The surface this nanobody covered was a largely hydrophobic patch of helix, edged by polar loops, on a type IV Mrr domain-containing restriction endonuclease protein from a Thermoprotei archaeon.

Target sequence: MKNLVVDLVAQELLKRGLSVERSKSISGVSGVEHVFDVVGVKDGEVVLAVDCLEGLADQTSIVSLWLKLFDTEISKYVLVVAGEISSEAERMIEEFEIKVLSFSADDVDGFSRSFEELLEVL

Starting nanobody: QVQLVESGGGLVQAGGSLRLSCAASGINFMFAAVAWYRQDPGKQRALVARIVLDDTTRYDDSVKGRFTISRDNAKNTVHLQMNSLKPEDTAVYYCNAFRPMRRENYWGQGTQVTVSS

Co-folded model of the target and the binder:
């Protein structure tokens, strides 16, 4: 399921004229290396990062994500959840203002449309 | 509206201690990176201590072992315990909160710390 999400994201970023890198390691200001599932690059700069989380997005997942985004200084970011989000994680996502999309293999076209719409407002 | 209010500054003899406090409204410190900065006359603000969501801390080398940052999420406050103070610790100290996804910094008004020899 993650591979399909990554492919769909990559196709849309390429259509918009971005270079795409998969499983991209980005060094944080701490010196720690962080991996993003897909990044869009323009003029040598990362302009968007996307991760896909399969299964349950819980509080621990969102804390770890916040720390990764803080350390890499990336603010143009989308989390794709192929699964469930706990109530605690939903509150944290809202408070942190992380952009989140749901993915289901039963509605690939719906996901692609939602991702395209999100890119228009980023 | 975000407001940060510092307290606890003042005049102290070298070797003494102070405890700075910062109370927040309009922002929840639980969901932000929270820090203390200092400013010397004519210079940019410099990081002294920071605490992030998992309570991981970072300190300027000059204050390691002497200063401790802590957070009380129930009271929405952050503290800086300043021990073994030196005259070179004299500065205005600022509370800072940062929201990474907004790229926004919020600042208090500052509190003067003066350490006499």
């Amino acid at each position: 399921m993650k591979n399909l999400v990554v492919d769909l994201v990559a196709q849309e970023l390429l259509k918009r004229g971005l270079s795409v890198e998969r499983s991209k390691s980005i060094s944080g200001v701490s010196g720690v290396e962080h991996v993003f599932d897909v990044v869009g690059v323009k003029d040598g700069e990362v302009v968007l990062a996307v991760d896909c989380l399969e299964g349950l997005a819980d509080q621990t997942s969102i804390v770890s994500l916040w720390l990764k985004l803080f350390d890499t200084e990336i603010s143009k970011y989308v989390l794709v959840v192929a699964g469930e989000i706990s109530s605690e994680a939903e509150r944290m996502i809202e408070e942190f203002e992380i952009k989140v999309l749901s993915f289901s293999a039963d509605d690939v076209d719906g996901f692609s449309r939602s991702f395209e719409e999100l890119l228009e407002v980023l | 509206q975000v407001q940060l209010v510092e307290s606890g500054g003042g005049l102290v003899q070298a070797g003494g201690s102070l405890r700075l406090s910062c109370a927040a409204s309009g922002i929840n410190f639980m969901f932000a990176a929270v820090a203390w900065y200092r400013q010397d006359p004519g210079k940019q603000r410099a990081l002294v201590a920071r605490i992030v969501l998992d309570d991981t801390t970072r300190y300027d080398d000059s204050v390691k072992g002497r200063f401790t940052i802590s957070r009380d999420n129930a009271k929405n406050t952050v503290h800086l315990q300043m021990n073994s103070l030196k005259p070179e610790d004299t500065a205005v100290y600022y509370c800072n909160a940062f929201r990474p996804m907004r790229r926004e910094n919020y600042w208090g008004q500052g509190t003067q710390v003066t350490v006499s020899s």

Residues are numbered sequentially along each chain, without an antibody numbering scheme. The target's Trp66, Leu67, Leu69 and Phe70 formed the helical center of the patch, with Glu95 and Phe96 on another helical stretch and Ser75 and Glu97 in loops. All three of the binder's CDR loops reached this surface. Every structure and binding outcome here was computed by a model, and none was measured. Each design was built on, and compared with, the best so far, called the incumbent.

The first design made the change V52I in CDR2, where the binder's valine lay against the target's Trp66, Leu67 and Phe70. Predicted binding moved sharply upward, and this design became the incumbent. Isoleucine touched the same residues, so its extra carbon probably filled the hydrophobic space between them more completely.

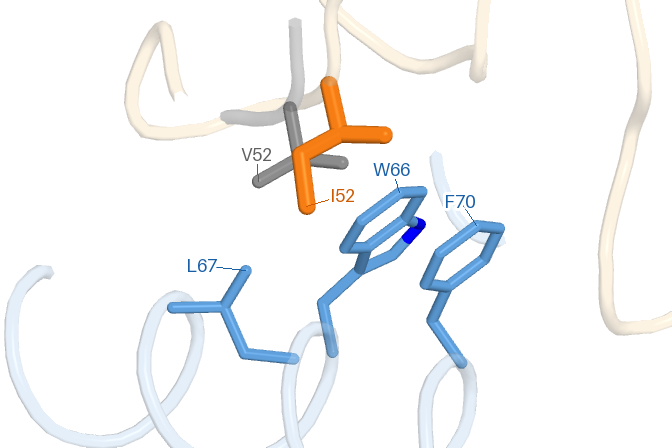
V52I beside the target's Trp66, Leu67 and Phe70, with the old side chain in gray, the new one in orange and target residues in blue. Dashes in these pictures mark polar contacts in a single prediction; only those that persist from model to model count as bonds in the text.

I52S then put serine in place of that isoleucine, among the same target neighbors. The sequence containing it was predicted to bind far more loosely, and Ile52 stayed. The model could not place the variant with confidence. A small polar side chain would presumably leave these greasy surfaces poorly covered.

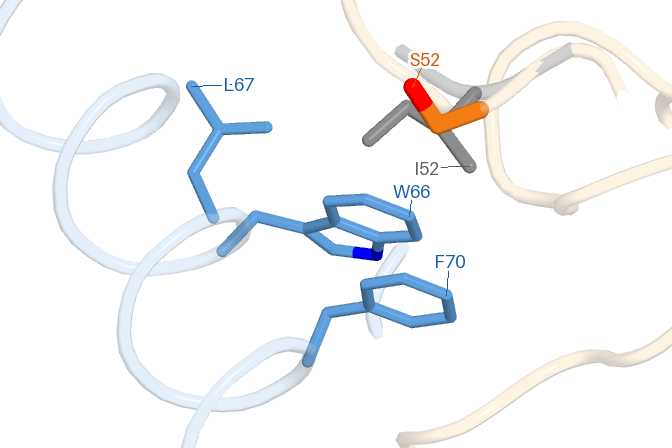
I52S, laid onto the earlier design's pose, with the target's Trp66, Leu67 and Phe70.

D54F changed the CDR2 aspartate that rested on the target's Leu67. The model flagged a loss of affinity, and the change was dropped. The phenylalanine met the target's Val63 instead, while the binder's Phe98 lost contact with Phe70. The ring may have shifted the binder at the expense of more central packing.

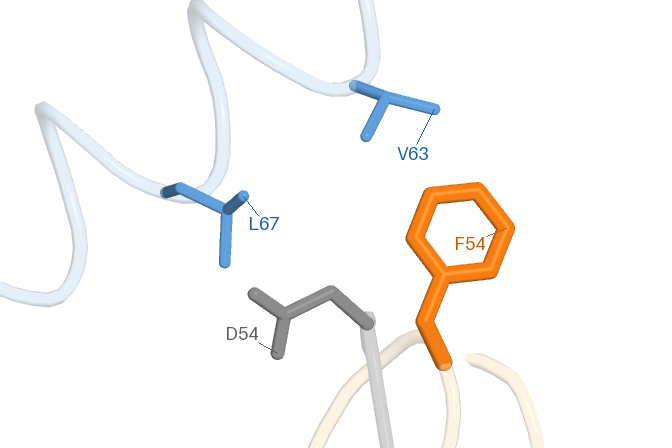
D54F with the target's Val63 and Leu67.

In CDR3, R103L replaced an arginine that leaned on the target's Ser75. The modelled interaction lost much of its strength against the incumbent, and no reliable pose emerged. Leucine lacks arginine's reach and hydrogen-bonding groups, which may matter beside a polar loop.

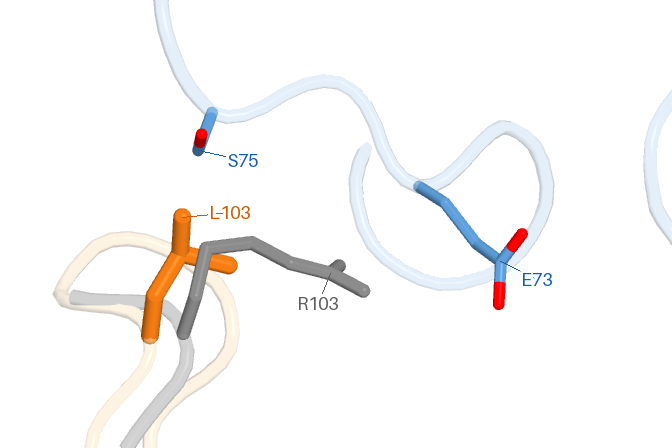
R103L, laid onto the earlier design's pose, with the target's Glu73 and Ser75.

R103G removed the same side chain from beside Ser75 altogether. As a result, predicted affinity fell steeply. Glycine made no lasting contact, and the binder's Met101 traded the target's Ser75 for Ile98, suggesting that the arginine had also helped position its own loop.

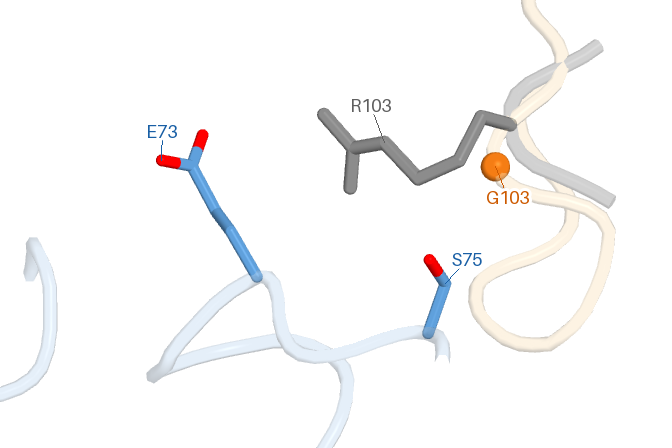
R103G with the target's Glu73 and Ser75.

R103Y offered Ser75 an aromatic ring and a hydroxyl in place of the arginine. With it introduced, binding was expected to weaken greatly, and the complex could not be modelled confidently. Since neither leucine, glycine nor tyrosine could stand in, the position probably needed a long, positively charged side chain. Arg103 remained.

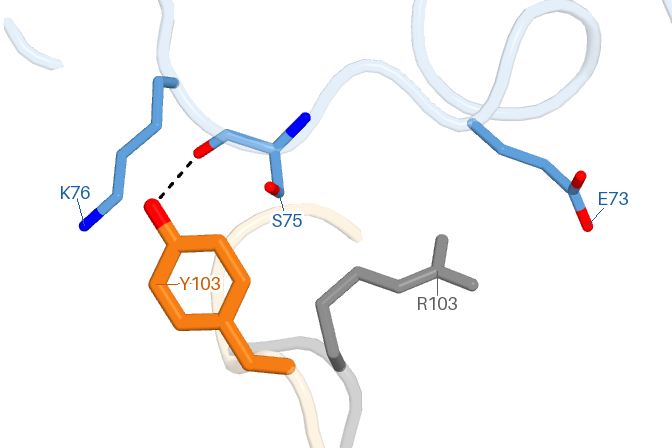
R103Y with the target's Glu73, Ser75 and Lys76.

Back in CDR2, L53P replaced a leucine that in the incumbent touched the target's Val63, Trp66 and Phe96. The direction of predicted binding was upward, and Pro53 joined Ile52 in a new incumbent. Proline gave up Val63 but kept both aromatic partners, and the binder's Phe31 gained contact with the target's Arg91. Proline restricts the backbone, so it may have steadied the loop in a shape that suited the surface.

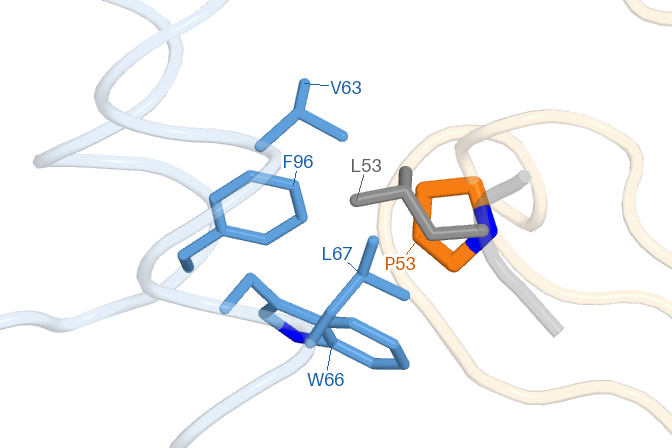
L53P with the target's Val63, Trp66, Leu67 and Phe96.

The next design combined F31K and R103Y. In CDR1, Phe31 lay across the target's Arg91, Met92, Glu95 and Phe96, while Arg103 touched Ser75 and hydrogen-bonded to the backbone of Glu73. This sequence was predicted to bind much more loosely and was discarded, with no dependable pose to inspect. R103Y had already been very costly alone, so the lysine's own effect could not be read.

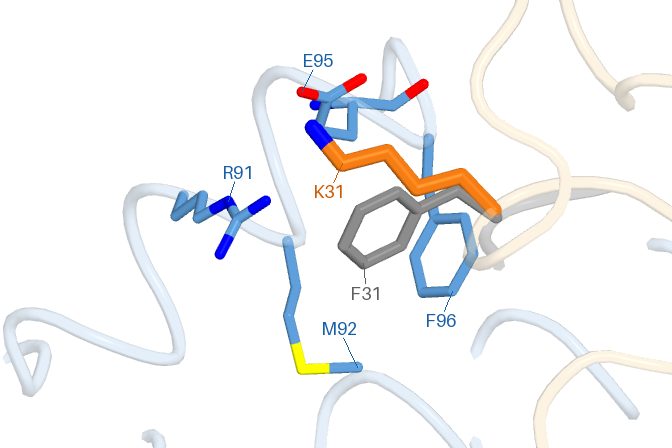
F31K, laid onto the earlier design's pose, with the target's Arg91, Met92, Glu95 and Phe96.

P100W and M101N changed adjacent CDR3 residues. The proline sat against the target's Trp66 and Phe70, and the methionine reached Leu69, Ser75 and Glu97. The pair was flagged for a large predicted affinity loss and set aside. The binder's placement became uncertain. Tryptophan may have crowded the aromatic rings, or asparagine may have given up useful hydrophobic contact, but the two effects could not be separated.

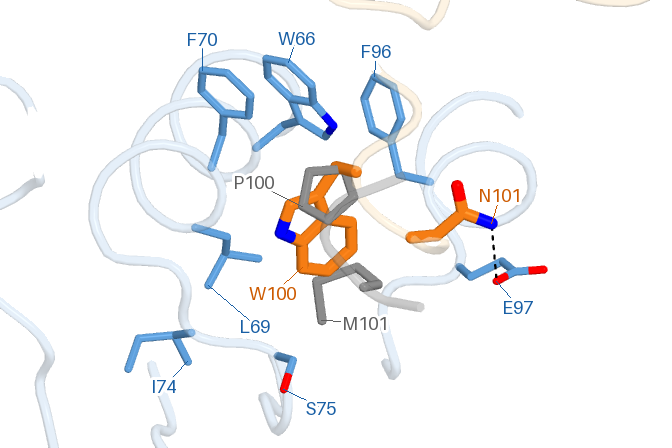
P100W and M101N with the target's Trp66, Leu69, Phe70, Ile74, Ser75, Phe96 and Glu97.

A33L enlarged a CDR1 alanine that touched the target's Phe70. The computed interaction was far weaker than the incumbent's, so Ala33 stayed. The model found no convincing arrangement for the complex. Leucine suits phenylalanine chemically, which suggests that the problem was a lack of room.

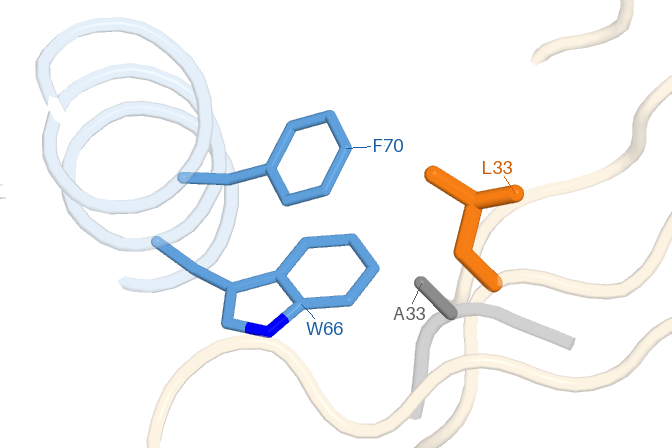
A33L with the target's Trp66 and Phe70.

I52Y and P100Y came together, replacing two binder residues that both touched the target's Trp66 and Phe70, with Ile52 also reaching Leu67. Predicted affinity decreased heavily, and neither was kept. Tyr52 retained Leu67 and Phe70 but lost Trp66. Tyr100 spread over Trp66, Leu69, Phe70, Glu73, Ile74 and Ser75, hydrogen-bonding to the backbones of Leu69, Glu73 and Ile74. These added contacts did not explain the result, and neither change could be blamed alone.

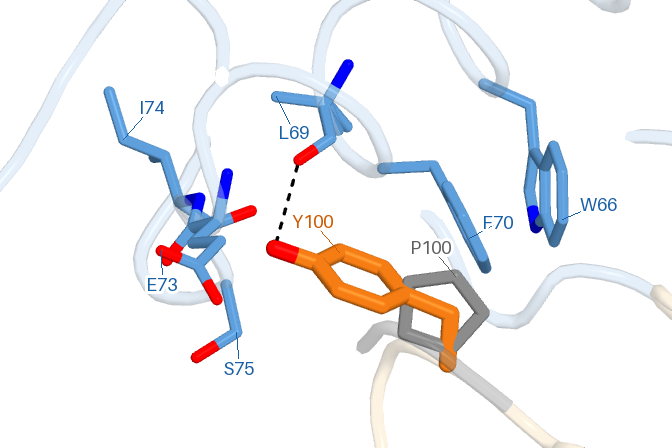
P100Y with the target's Trp66, Leu69, Phe70, Glu73, Ile74 and Ser75.

D54G stripped away the aspartate side chain that rested on the target's Leu67. With glycine there, binding was expected to weaken, and Asp54 was retained. Glycine only grazed Val63, and the binder's Ile52 lost Phe70. Both replacements at position 54 had thus cost a contact with Phe70 elsewhere, suggesting that aspartate helped hold the binder in register.

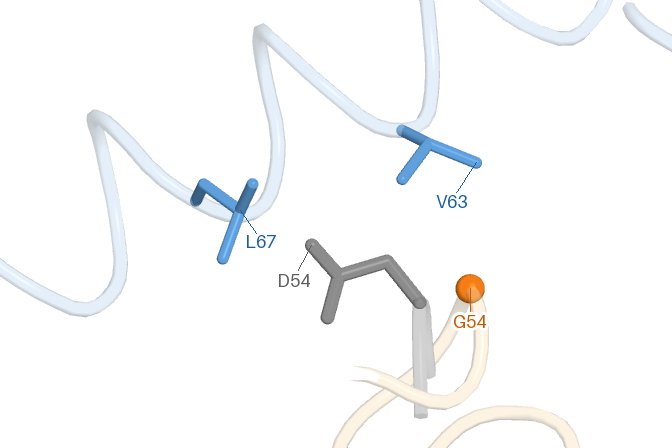
D54G with the target's Val63 and Leu67.

F98P changed the CDR3 phenylalanine that packed against the target's Phe70. Predicted binding went steeply downward, leaving the incumbent in place. Proline scarcely reached Phe70, the binder's Ile52 lost both Trp66 and Phe70, and Phe31 lost Arg91. Removing the ring while constraining the backbone seemed to loosen the interface well beyond CDR3.

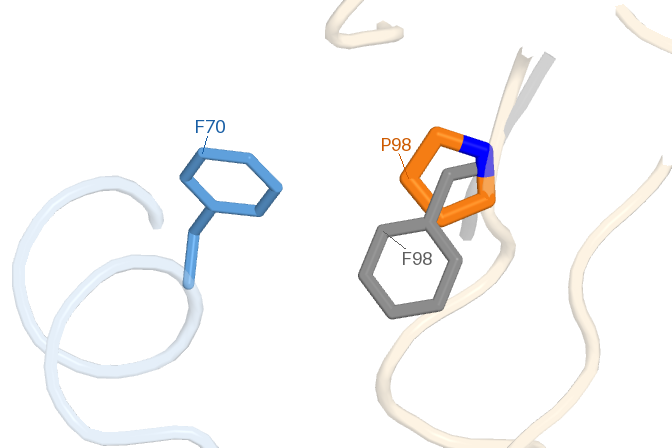
F98P with the target's Phe70.

N28L in CDR1 and R99K in CDR3 changed two peripheral residues. Asn28 only brushed the target's Arg91 and Glu95, and Arg99 had similarly faint contact with Glu97. The sequence containing both was predicted to bind more tightly and became the incumbent. Leu28 remained as marginal as the asparagine had been, while Lys99 formed a hydrogen bond to the backbone of Glu95. That bond was a plausible contributor, but neither change was tested alone.

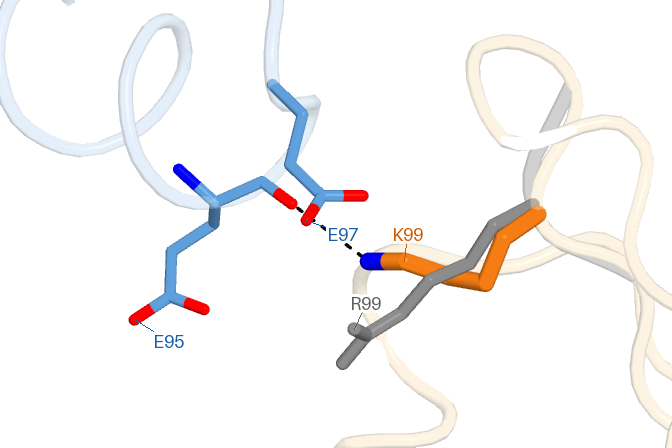
R99K with the target's Glu95 and Glu97.

F31Y added a hydroxyl to the binder ring lying across the target's Arg91, Met92, Glu95 and Phe96. The prediction indicated little or no effect on affinity, so Phe31 stayed. Tyrosine lost Arg91 but kept the other partners, suggesting that the ring did the work and the hydroxyl added little.

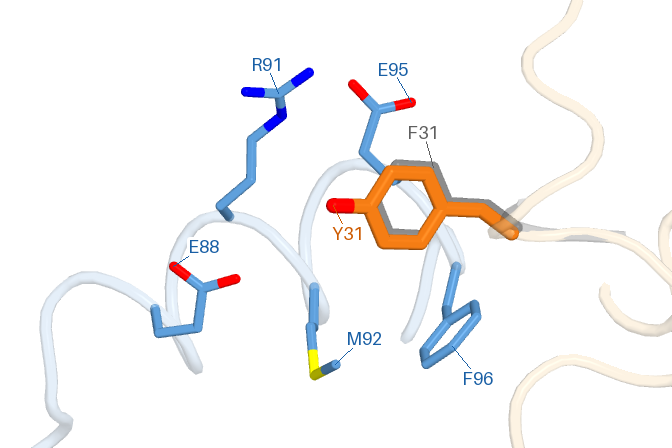
F31Y with the target's Glu88, Arg91, Met92, Glu95 and Phe96.

R50W replaced the CDR2 arginine that lay against the target's Phe70. The variant's modelled interaction fell far short of the incumbent's. Tryptophan still touched Phe70, so the contacts alone did not account for the drop. A flexible, charged side chain may have fitted beside that ring in a way that a rigid, bulky one could not.

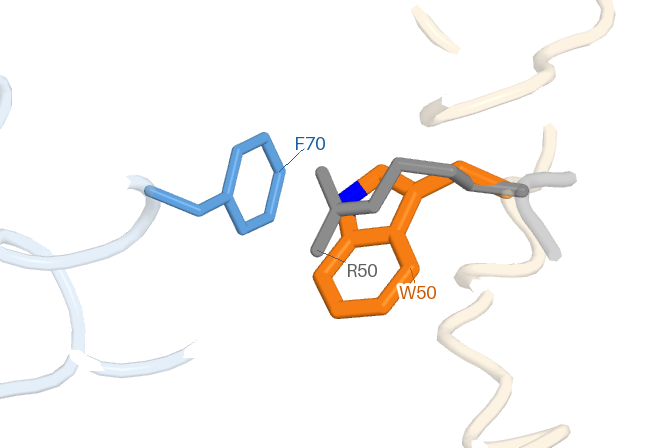
R50W with the target's Phe70.

F98L exchanged the binder's ring next to the target's Phe70 for a branched aliphatic side chain. As a result, computed affinity decreased greatly, and the change was rejected. Leucine still packed against Phe70, and the binder's Lys99 even gained a salt bridge with Glu97. Hydrophobic contact alone apparently could not replace the fit between two aromatic rings.

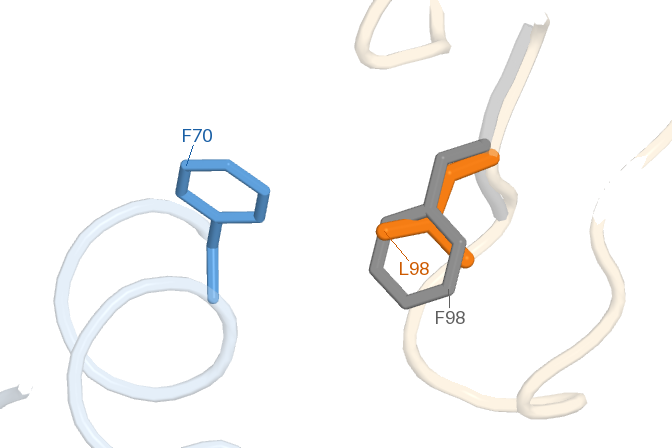
F98L with the target's Phe70.

F98M put a more flexible hydrophobic side chain in place of the same phenylalanine facing Phe70. If it was introduced, the model predicted, binding would be much weaker, so Phe98 stayed. Methionine kept Phe70 and the Lys99 salt bridge with Glu97 appeared again, but the binder's Phe31 lost Met92 and Asp54 lost Leu67. Like the proline and leucine results, this pointed to a need for the flat ring.

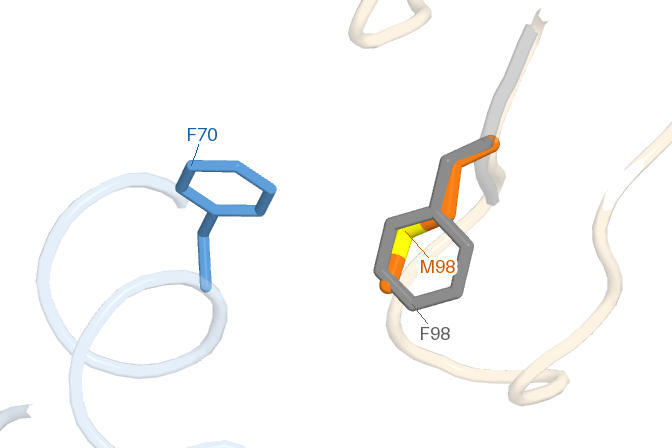
F98M with the target's Phe70.

F98V was paired with R102S, changing both the binder's ring against Phe70 and a CDR3 arginine that packed against the target's Glu97 and formed a salt bridge with it. Predicted binding moved far downward, and the incumbent stood. No trustworthy pose was obtained. Every earlier replacement of Phe98 had been very costly, so this design could not show what the salt bridge was worth.

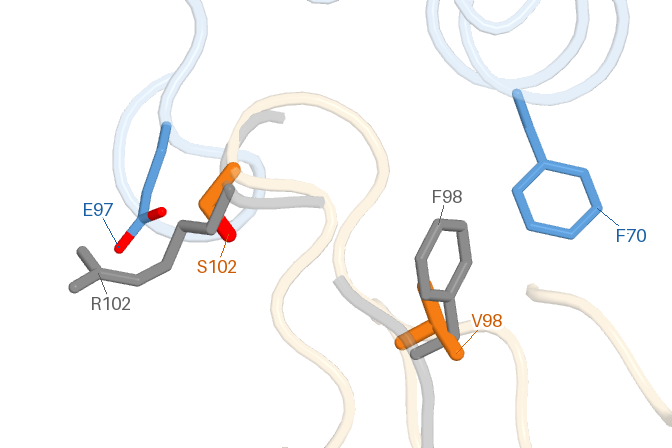
F98V and R102S with the target's Phe70 and Glu97.

The best design overall carried N28L, V52I, L53P and R99K. It was predicted to bind far better than the starting nanobody, with a confidently modelled interface.

Final sequence: QVQLVESGGGLVQAGGSLRLSCAASGILFMFAAVAWYRQDPGKQRALVARIIPDDTTRYDDSVKGRFTISRDNAKNTVHLQMNSLKPEDTAVYYCNAFKPMRRENYWGQGTQVTVSS

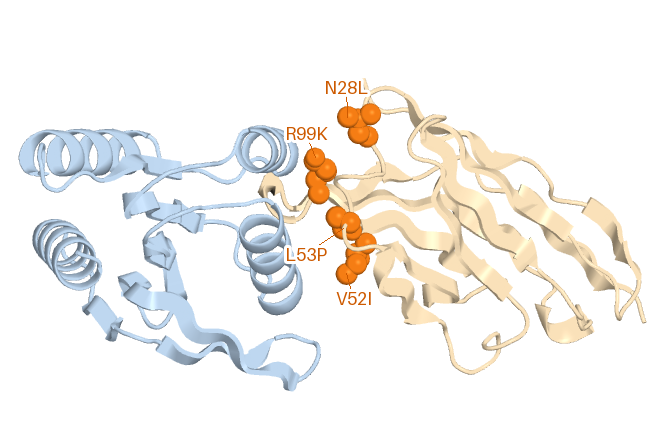
The whole final complex, with the target in pale blue, the binder in pale orange and the side chains that differ from the start as orange spheres.

For this target, the predictions favored a close fit around Trp66 and Phe70. On the binder, that meant isoleucine at position 52, proline at 53, a small residue at 33, arginine at 50 and phenylalanine at 98. Pro100 and Met101 completed this packing, although they were changed only in combinations. An aromatic ring at position 31, either phenylalanine or tyrosine, suited the target's Met92, Glu95 and Phe96, and aspartate at 54 was preferred to both a larger and a smaller residue.

Along the polar edge, the predictions favored keeping the binder's Arg103 beside the target's Ser75 and the backbone of Glu73. The best design also used Arg102 to pair with Glu97 and Lys99 to reach the backbone of Glu95, though their individual value was not established, and Lys99 was favored only together with Leu28. The changes to avoid were serine at 52, added bulk at 33 or 50, loss of the ring at 98 and uncharged replacements at 103. Extra contacts were no guarantee of stronger predicted binding, and the model preferred modest changes that preserved the packing around the target's aromatic residues.